The starting design is a nanobody directed at a DUF1330 domain-containing protein from Chloroflexota.

Starting nanobody: EVQLVESGGGVVQPGGSLRLSCAASGFTISGILMYWYRQAAGIERELIAAISNDDIPGYVDSVKGRFTISRDNSENTMYLQMNSLRAEDTGLYYCARPRPGTLLFWNEEYAIWGQGTLVTVSS

Target: MPAFVIGQLKEISNPDAFGGYQGAAVPTVVQYGGKLVVNSTKVEGADGDWSPSAVVVLEFESVEQARKWYHSPEYQAVIGQRFDSADSAVIIIDGD

The two are predicted to dock like this:
């Protein structure tokens, strides 16, 4: 069953560094079979206290593959660049 | 104007090799995320390789170990070395980069594309 990884961005504190993170992160997603399905700054907060500025959704063939990517040596080597450049959060969803 | 021009496609036998080139103009490829996609007949384009701003490559499983993405900053050109080609590698190969000003990368709608170069693997 497909799985999804949702990244939200509330604020990018250092746009140049965030660009560097993305440039380094994309090949890791490719390597583990991730597909981009949503990539948008057109986000509307409909209710609740949840109103990110941007949302990215990746699709993986399974939650096991999504976890394998997230915890991979390759992605973990670059993840700190996201933490240092943006106010963000990531969740992993089993699409079952 | 920003342009990407692919070349090096052709007809090869299974097991053969080809080297694709992606010549860039209107910008410098150094430090920019770049990618290769391929499209077989009747199928959506698929991202097969990417090279990070720091020249770290990533590959999908179907090409890993056979294809090598690289760039030559002095020639402003990205390459895809394709070895051990198979019939299923047949398709139109595109290079691409994120459109300048795009906050979130690698969306087909927000990419700049070349015209493509055809690779045919047949006996």
């Amino acid at each position: 069953m497909p799985a999804f990884v949702i990244g939200q961005l509330k604020e990018i504190s250092n746009p140049d560094a965030f660009g560097g993170y993305q440039g380094a992160a994309v090949p890791t997603v490719v390597q583990y079979g991730g597909k981009l399905v949503v990539n948008s700054t057109k986000v509307e907060g409909a209710d609740g206290d949840w109103s990110p500025s941007a949302v990215v959704v990746l699709e993986f063939e399974s939650v096991e593959q999504a976890r394998k990517w997230y915890h991979s040596p390759e992605y973990q080597a670059v993840i700190g660049q996201r933490f240092d450049s943006a106010d963000s959060a990531v969740i992993i969803i089993d699409g079952d | 104007e920003v342009q990407l021009v692919e070349s090096g496609g052709g007809v090869v036998q299974p097991g053969g090799s080809l080297r694709l080139s992606c010549a860039a103009s209107g910008f410098t490829i150094s430090g920019i995320l770049m990618y290769w996609y391929r499209q077989a007949a009747g199928i959506e384009r698929e991202l097969i390789a990417a090279i990070s701003n720091d020249d770290i490559p990533g590959y999908v499983d179907s090409v890993k170990g056979r294809f090598t993405i690289s760039r030559d900053n002095s020639e402003n050109t990205m390459y895809l070395q394709m070895n051990s080609l198979r019939a299923e590698d047949t398709g139109l190969y595109y290079c691409a980069r994120p459109r300048p000003g795009t906050l979130l990368f690698w969306n087909e709608e927000y990419a700049i594309w070349g015209q493509g170069t055809l690779v045919t693997v047949s006996s």

Residues are numbered sequentially along each chain, not by an antibody scheme. The binder's L33 (CDR1), L47 (framework) and A50, S52 and N53 (CDR2) lie along a target helix, at G23, A24, V26, P27 and V30. CDR3 residues L103 to W106 reach both that helix and nearby strands. All structures and binding outcomes here come from computed models, not measurements.

The first candidate changes I to V at binder position 29, a CDR1 site with no steady hold on the target. Does this affect binding? It seems to: predicted binding improves, and this becomes the current lead. The valine makes no steady contact either. The binder's L104 now meets target S40, but the link to the change is unclear.

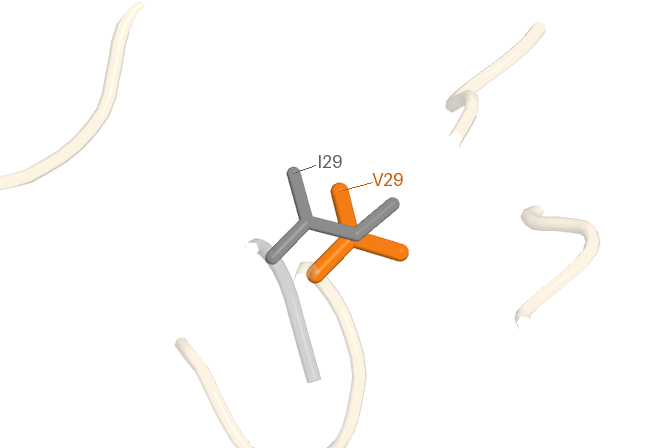
I to V at position 29, old side chain gray and new orange, with no target residue (otherwise blue) near enough to draw. Here and below, any dashes link polar atoms that lie close in one sampled model; the text follows the consensus of the predictions, so the two can differ.

The binder's A111, in CDR3, also lacks a steady partner. Can A to L at position 111 be regarded as beneficial? Yes, the predicted gain is large, and the change is kept. The leucine has no lasting target contact, but binder Y35 now meets target V26, W106 reaches target V30, and N107 hydrogen-bonds to the backbone of target N39, while F105 loses a backbone bond to target Q22. Leucine may help by supporting the loop's shape.

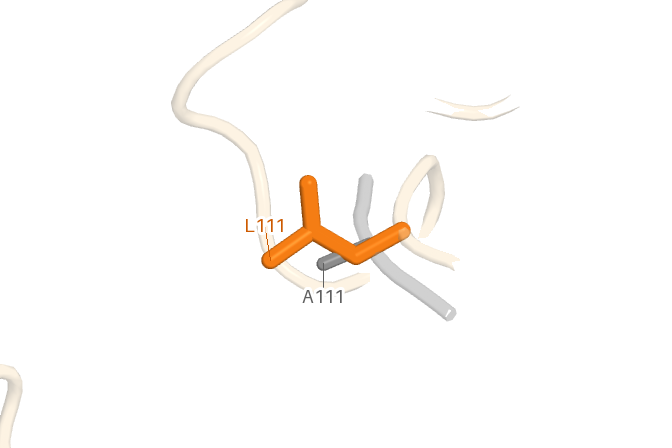
A to L at position 111, with no target residue near enough to draw.

The binder's A50 rests against P27 of the target helix. Is A to E at position 50 better, worse or the same as the current lead? Far worse, by prediction. The variant has no reliable placement on the target, perhaps because a long, charged side chain cannot fit against the proline ring.

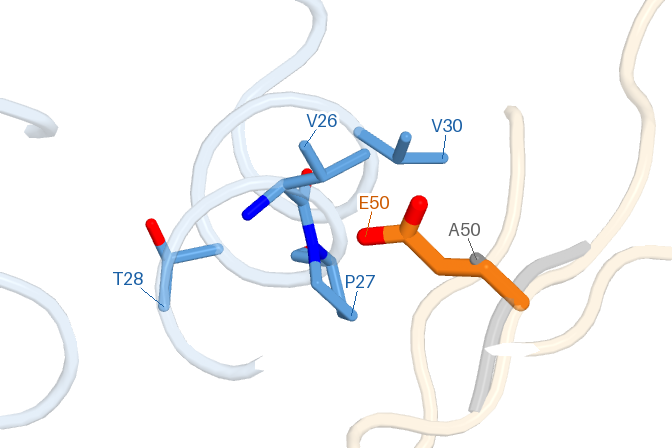
A to E at position 50, overlaid on the earlier pose beside target V26, P27, T28 and V30.

In CDR3, L104 lies across target N39, S40 and T41. Does L to F at position 104 push predicted affinity up or down? Neither, it seems, so leucine stays. The ring covers N39 and T41 but not S40, while binder F105 regains its backbone bond to target Q22 and leaves target G23. These shifts may cancel out.

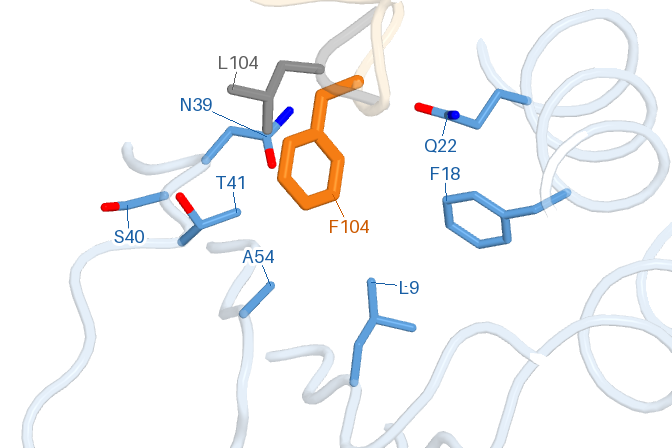
L to F at position 104, with target residues including Q22, N39, S40 and T41.

The binder's N53 hydrogen-bonds to the backbone of target G20 and sits against G23, with which it shares a backbone-to-backbone bond. Does N to Y at position 53 affect binding? It seems to: predicted binding weakens sharply. No dependable pose emerges. Glycines leave the helix backbone exposed to a small polar group, and a bulky ring probably cannot approach in the same way.

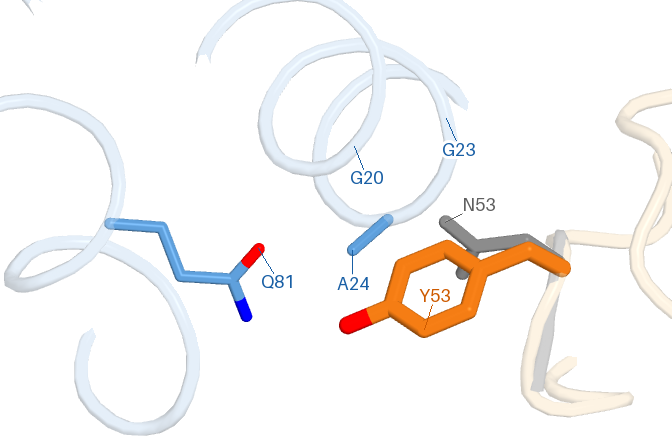
N to Y at position 53, overlaid on the earlier pose near target G20, G23, A24 and Q81.

The binder's W106 spans target V26, V29 and V30 on the helix and L36 and L58 on the strands. Is W to G at position 106 beneficial? No, it is predicted to be severely detrimental. The binder's placement becomes uncertain. Glycine likely leaves this hydrophobic patch uncovered and loosens the loop.

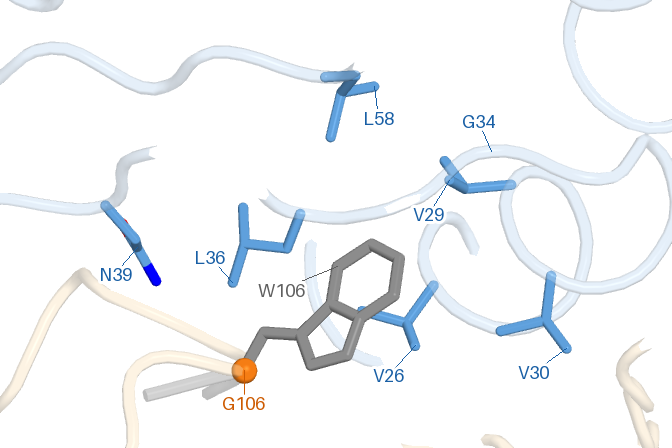
W to G at position 106, among target residues including V26, V29, V30, L36 and L58.

D54, in CDR2, has no regular contact with the target. Is D to T at position 54 better, worse or the same? Better in the model, and this candidate becomes the current lead. Threonine makes no steady contact either, so the contacts do not explain the gain. Removing a charge or adjusting the loop beside N53 might contribute.

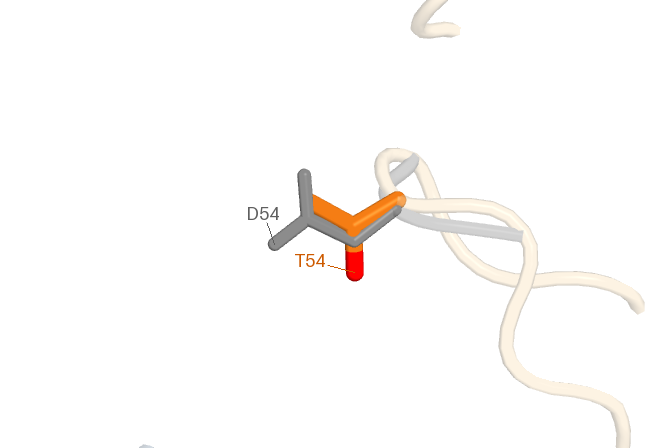
D to T at position 54, with no target residue close enough to show.

In the current lead, N53 keeps its bonds to target G20 and G23 and also touches A24. Does N to L at position 53 move affinity up or down? Far down, the prediction says. Leucine touches G20 and G23 but makes neither hydrogen bond. Binder Y59 and K64 lose target Q31 and W106 loses target V30, although N107 gains a bond to target N39. Since leucine is close to asparagine in size, the missing amide is the likely cause.

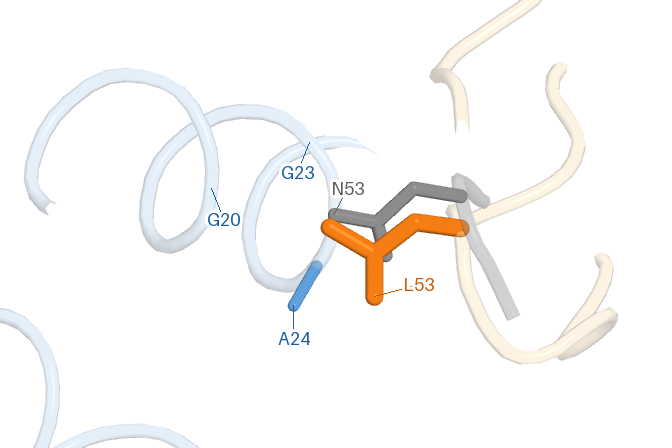
N to L at position 53, beside target G20, G23 and A24.

The binder's Y59, in CDR2, bonds to target Q31 through its own backbone. Does Y to F at position 59 alter predicted binding? It doesn't appear to, and tyrosine stays. Phenylalanine keeps the same bond, which suggests that the side-chain hydroxyl adds little.

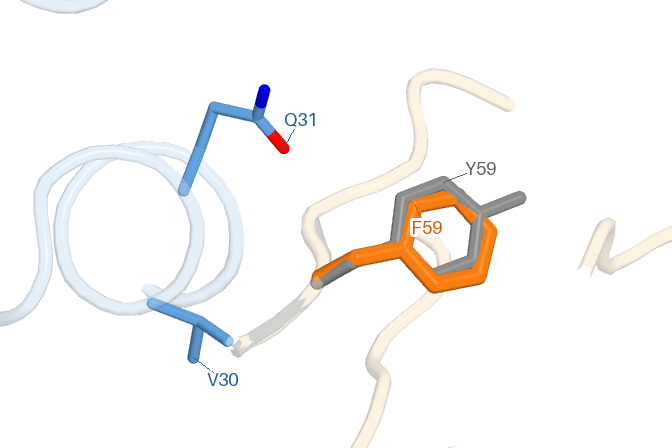
Y to F at position 59, near target V30 and Q31.

Another candidate changes N to M at position 53, replacing the asparagine that meets target G20, G23 and A24. Can this be counted as beneficial? No, modelled binding is far weaker. No trustworthy pose results. Methionine is flexible, but that apparently cannot make up for losing a compact hydrogen-bonding group.

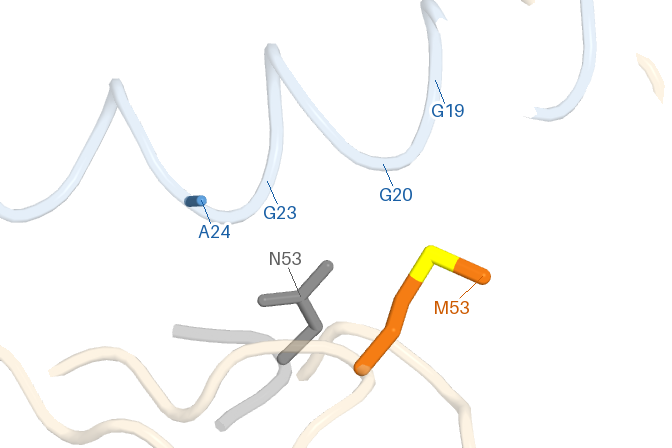
N to M at position 53, beside target G19, G20, G23 and A24.

In CDR3, L103 leans on target I12 and bonds through its backbone to target Q22. Is L to H at position 103 better, worse or the same as the current lead? It is predicted to be far worse. Histidine keeps both contacts and adds target P15, but binder N53 loses its backbone bond to target G23 and K64 leaves target Q31. A polar ring may be a poor partner for isoleucine, even with an extra contact.

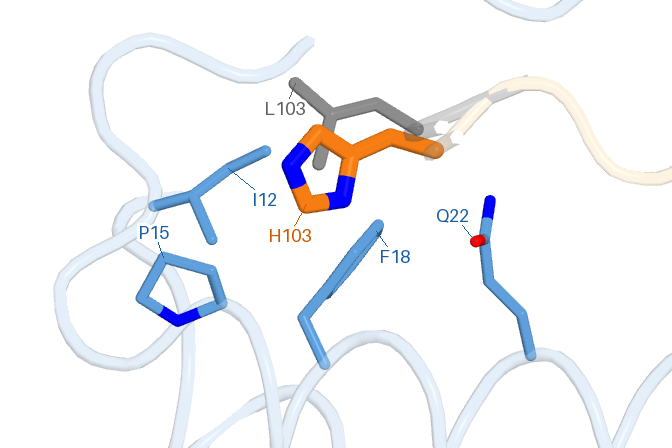
L to H at position 103, with target I12, P15, F18 and Q22.

The binder's S52 sits against target P27. Does S to M at position 52 send affinity up or down? Steeply down, as computed. The model cannot place this variant with confidence. Serine probably suits a narrow space beside the helix where methionine is too long.

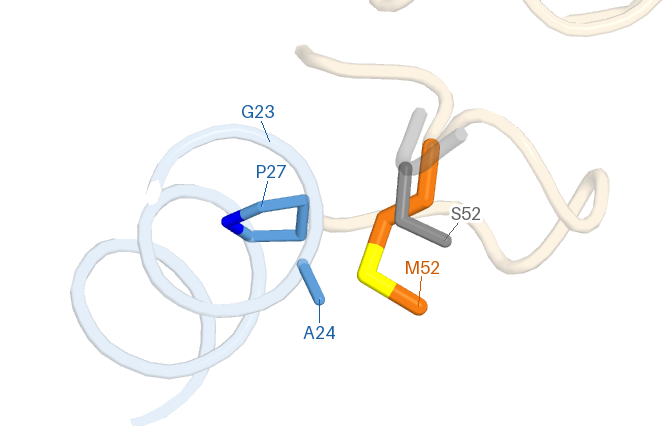
S to M at position 52, near target G23, A24 and P27.

L33, in CDR1, nestles against target G23, V26 and P27. Does L to Y at position 33 affect binding? It seems to: predicted binding becomes much weaker. There is no reliable pose to inspect, but the larger, stiffer side chain plausibly holds the helix away from the binder.

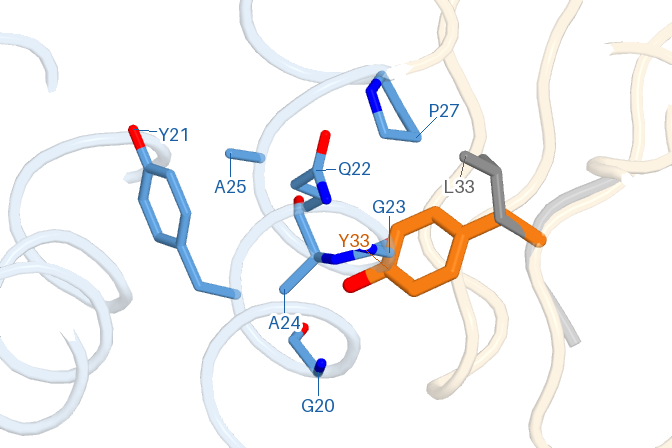
L to Y at position 33, overlaid on the earlier pose along target G20 to A25 and P27.

The binder's A50 still presents its methyl group to target P27. Is A to S at position 50 beneficial? No, the predicted loss is large. Serine only grazes target P27 and V30. Binder L47 gains target V30 and N53 settles against G20, but N53 loses A24 and its backbone bond to G23, and Y59 loses its bond to target Q31. Taken with the glutamate result, this suggests that even a small polar group is unwelcome here.

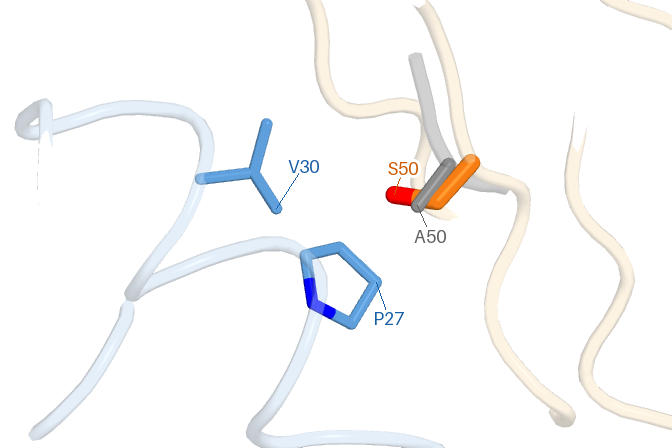
A to S at position 50, beside target P27 and V30.

The binder's L104 continues to cover target N39, S40 and T41. Is L to S at position 104 better, worse or the same? Far worse, in the model. Serine merely brushes target Q22 and N39, and neighbouring L103 loses target I12. Although this target surface is polar, covering it seems to take bulk.

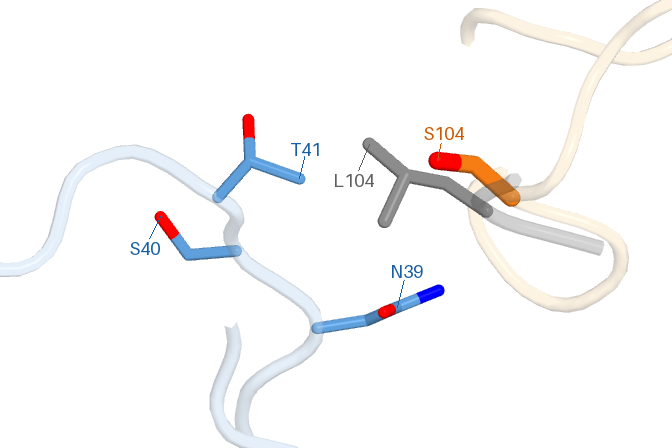
L to S at position 104, with target N39, S40 and T41.

L to F at position 104 is tried again, now with T54 in the binder and the leucine still on target N39, S40 and T41. Does it push affinity up or down? Up, by prediction, and this becomes the current lead. The ring again covers N39 and T41. Binder W106 gains target K35 and N107 gains a bond to N39, while F105 leaves target G23. The same change was neutral earlier, so its effect may depend on position 54 or reflect variation between predictions.

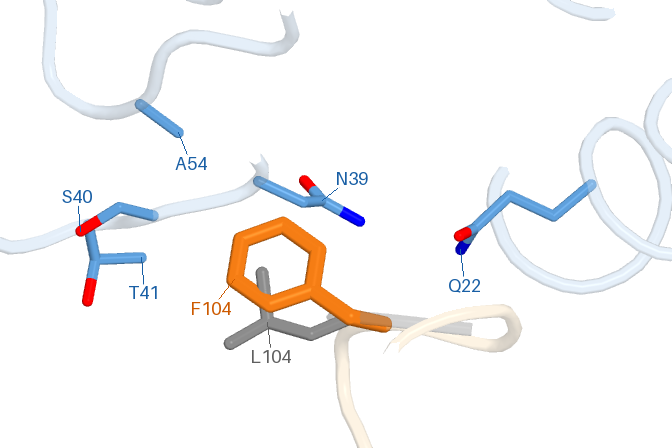
L to F at position 104, among target Q22, N39, S40, T41 and A54.

The binder's F104 now lies on target N39 and T41. Does F to N at position 104 affect binding? It seems to: predicted binding weakens, so phenylalanine stays. Asparagine bonds to both the backbone and side chain of N39 but gives up T41. Binder N107 loses its packing and a bond with N39, W106 trades target K35 for L58, and F105 regains target G23. The new bonds may largely displace existing ones while covering less surface.

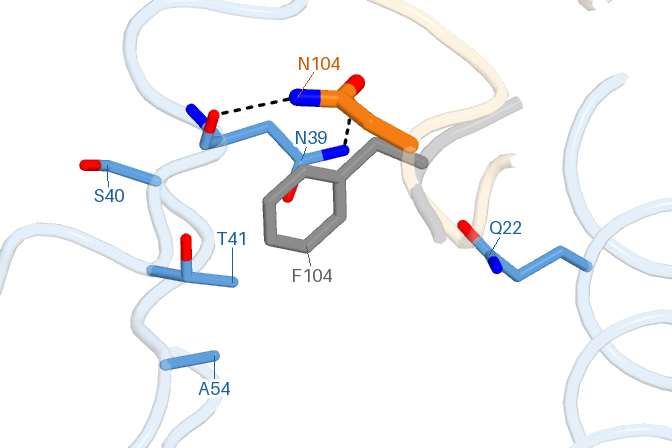
F to N at position 104, among target Q22, N39, S40, T41 and A54.

The best design carries I to V at position 29, D to T at position 54, L to F at position 104 and A to L at position 111. Its interface is confidently modelled, and it is predicted to bind far better than the start.

Final nanobody: EVQLVESGGGVVQPGGSLRLSCAASGFTVSGILMYWYRQAAGIERELIAAISNTDIPGYVDSVKGRFTISRDNSENTMYLQMNSLRAEDTGLYYCARPRPGTLFFWNEEYLIWGQGTLVTVSS

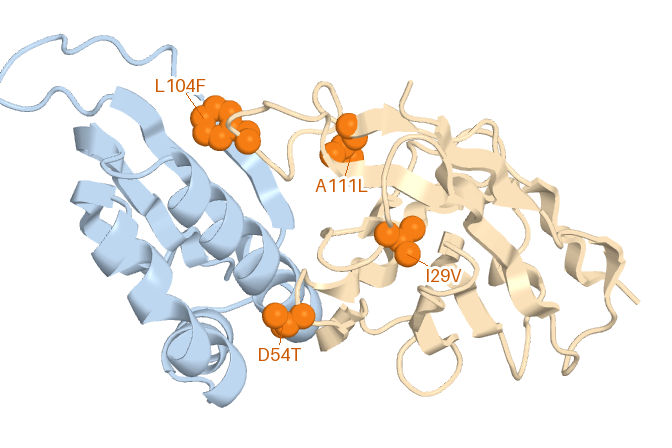
The final complex, with the target pale blue, the binder pale orange and side chains that differ from the start as orange spheres.

The predictions favor a binder that fits closely along the target helix: leucine at binder position 33, alanine at 50 and a small residue such as serine at 52 around target P27, with asparagine at 53 bonding to the backbone at target G20 and G23. Position 59 works through its backbone and accepts tyrosine or phenylalanine.

In CDR3, they favor leucine at 103 against target I12, a large hydrophobic residue at 104 over target N39 and T41, tryptophan at 106 on the hydrophobic patch between helix and strands, and N107 left free to bond with target N39. Binder V29, T54 and especially L111 appear to help without steady target contact. The changes to avoid are added bulk at 33 or 52, polarity at 50 or 103, loss of the amide at 53, and small side chains at 104 or 106.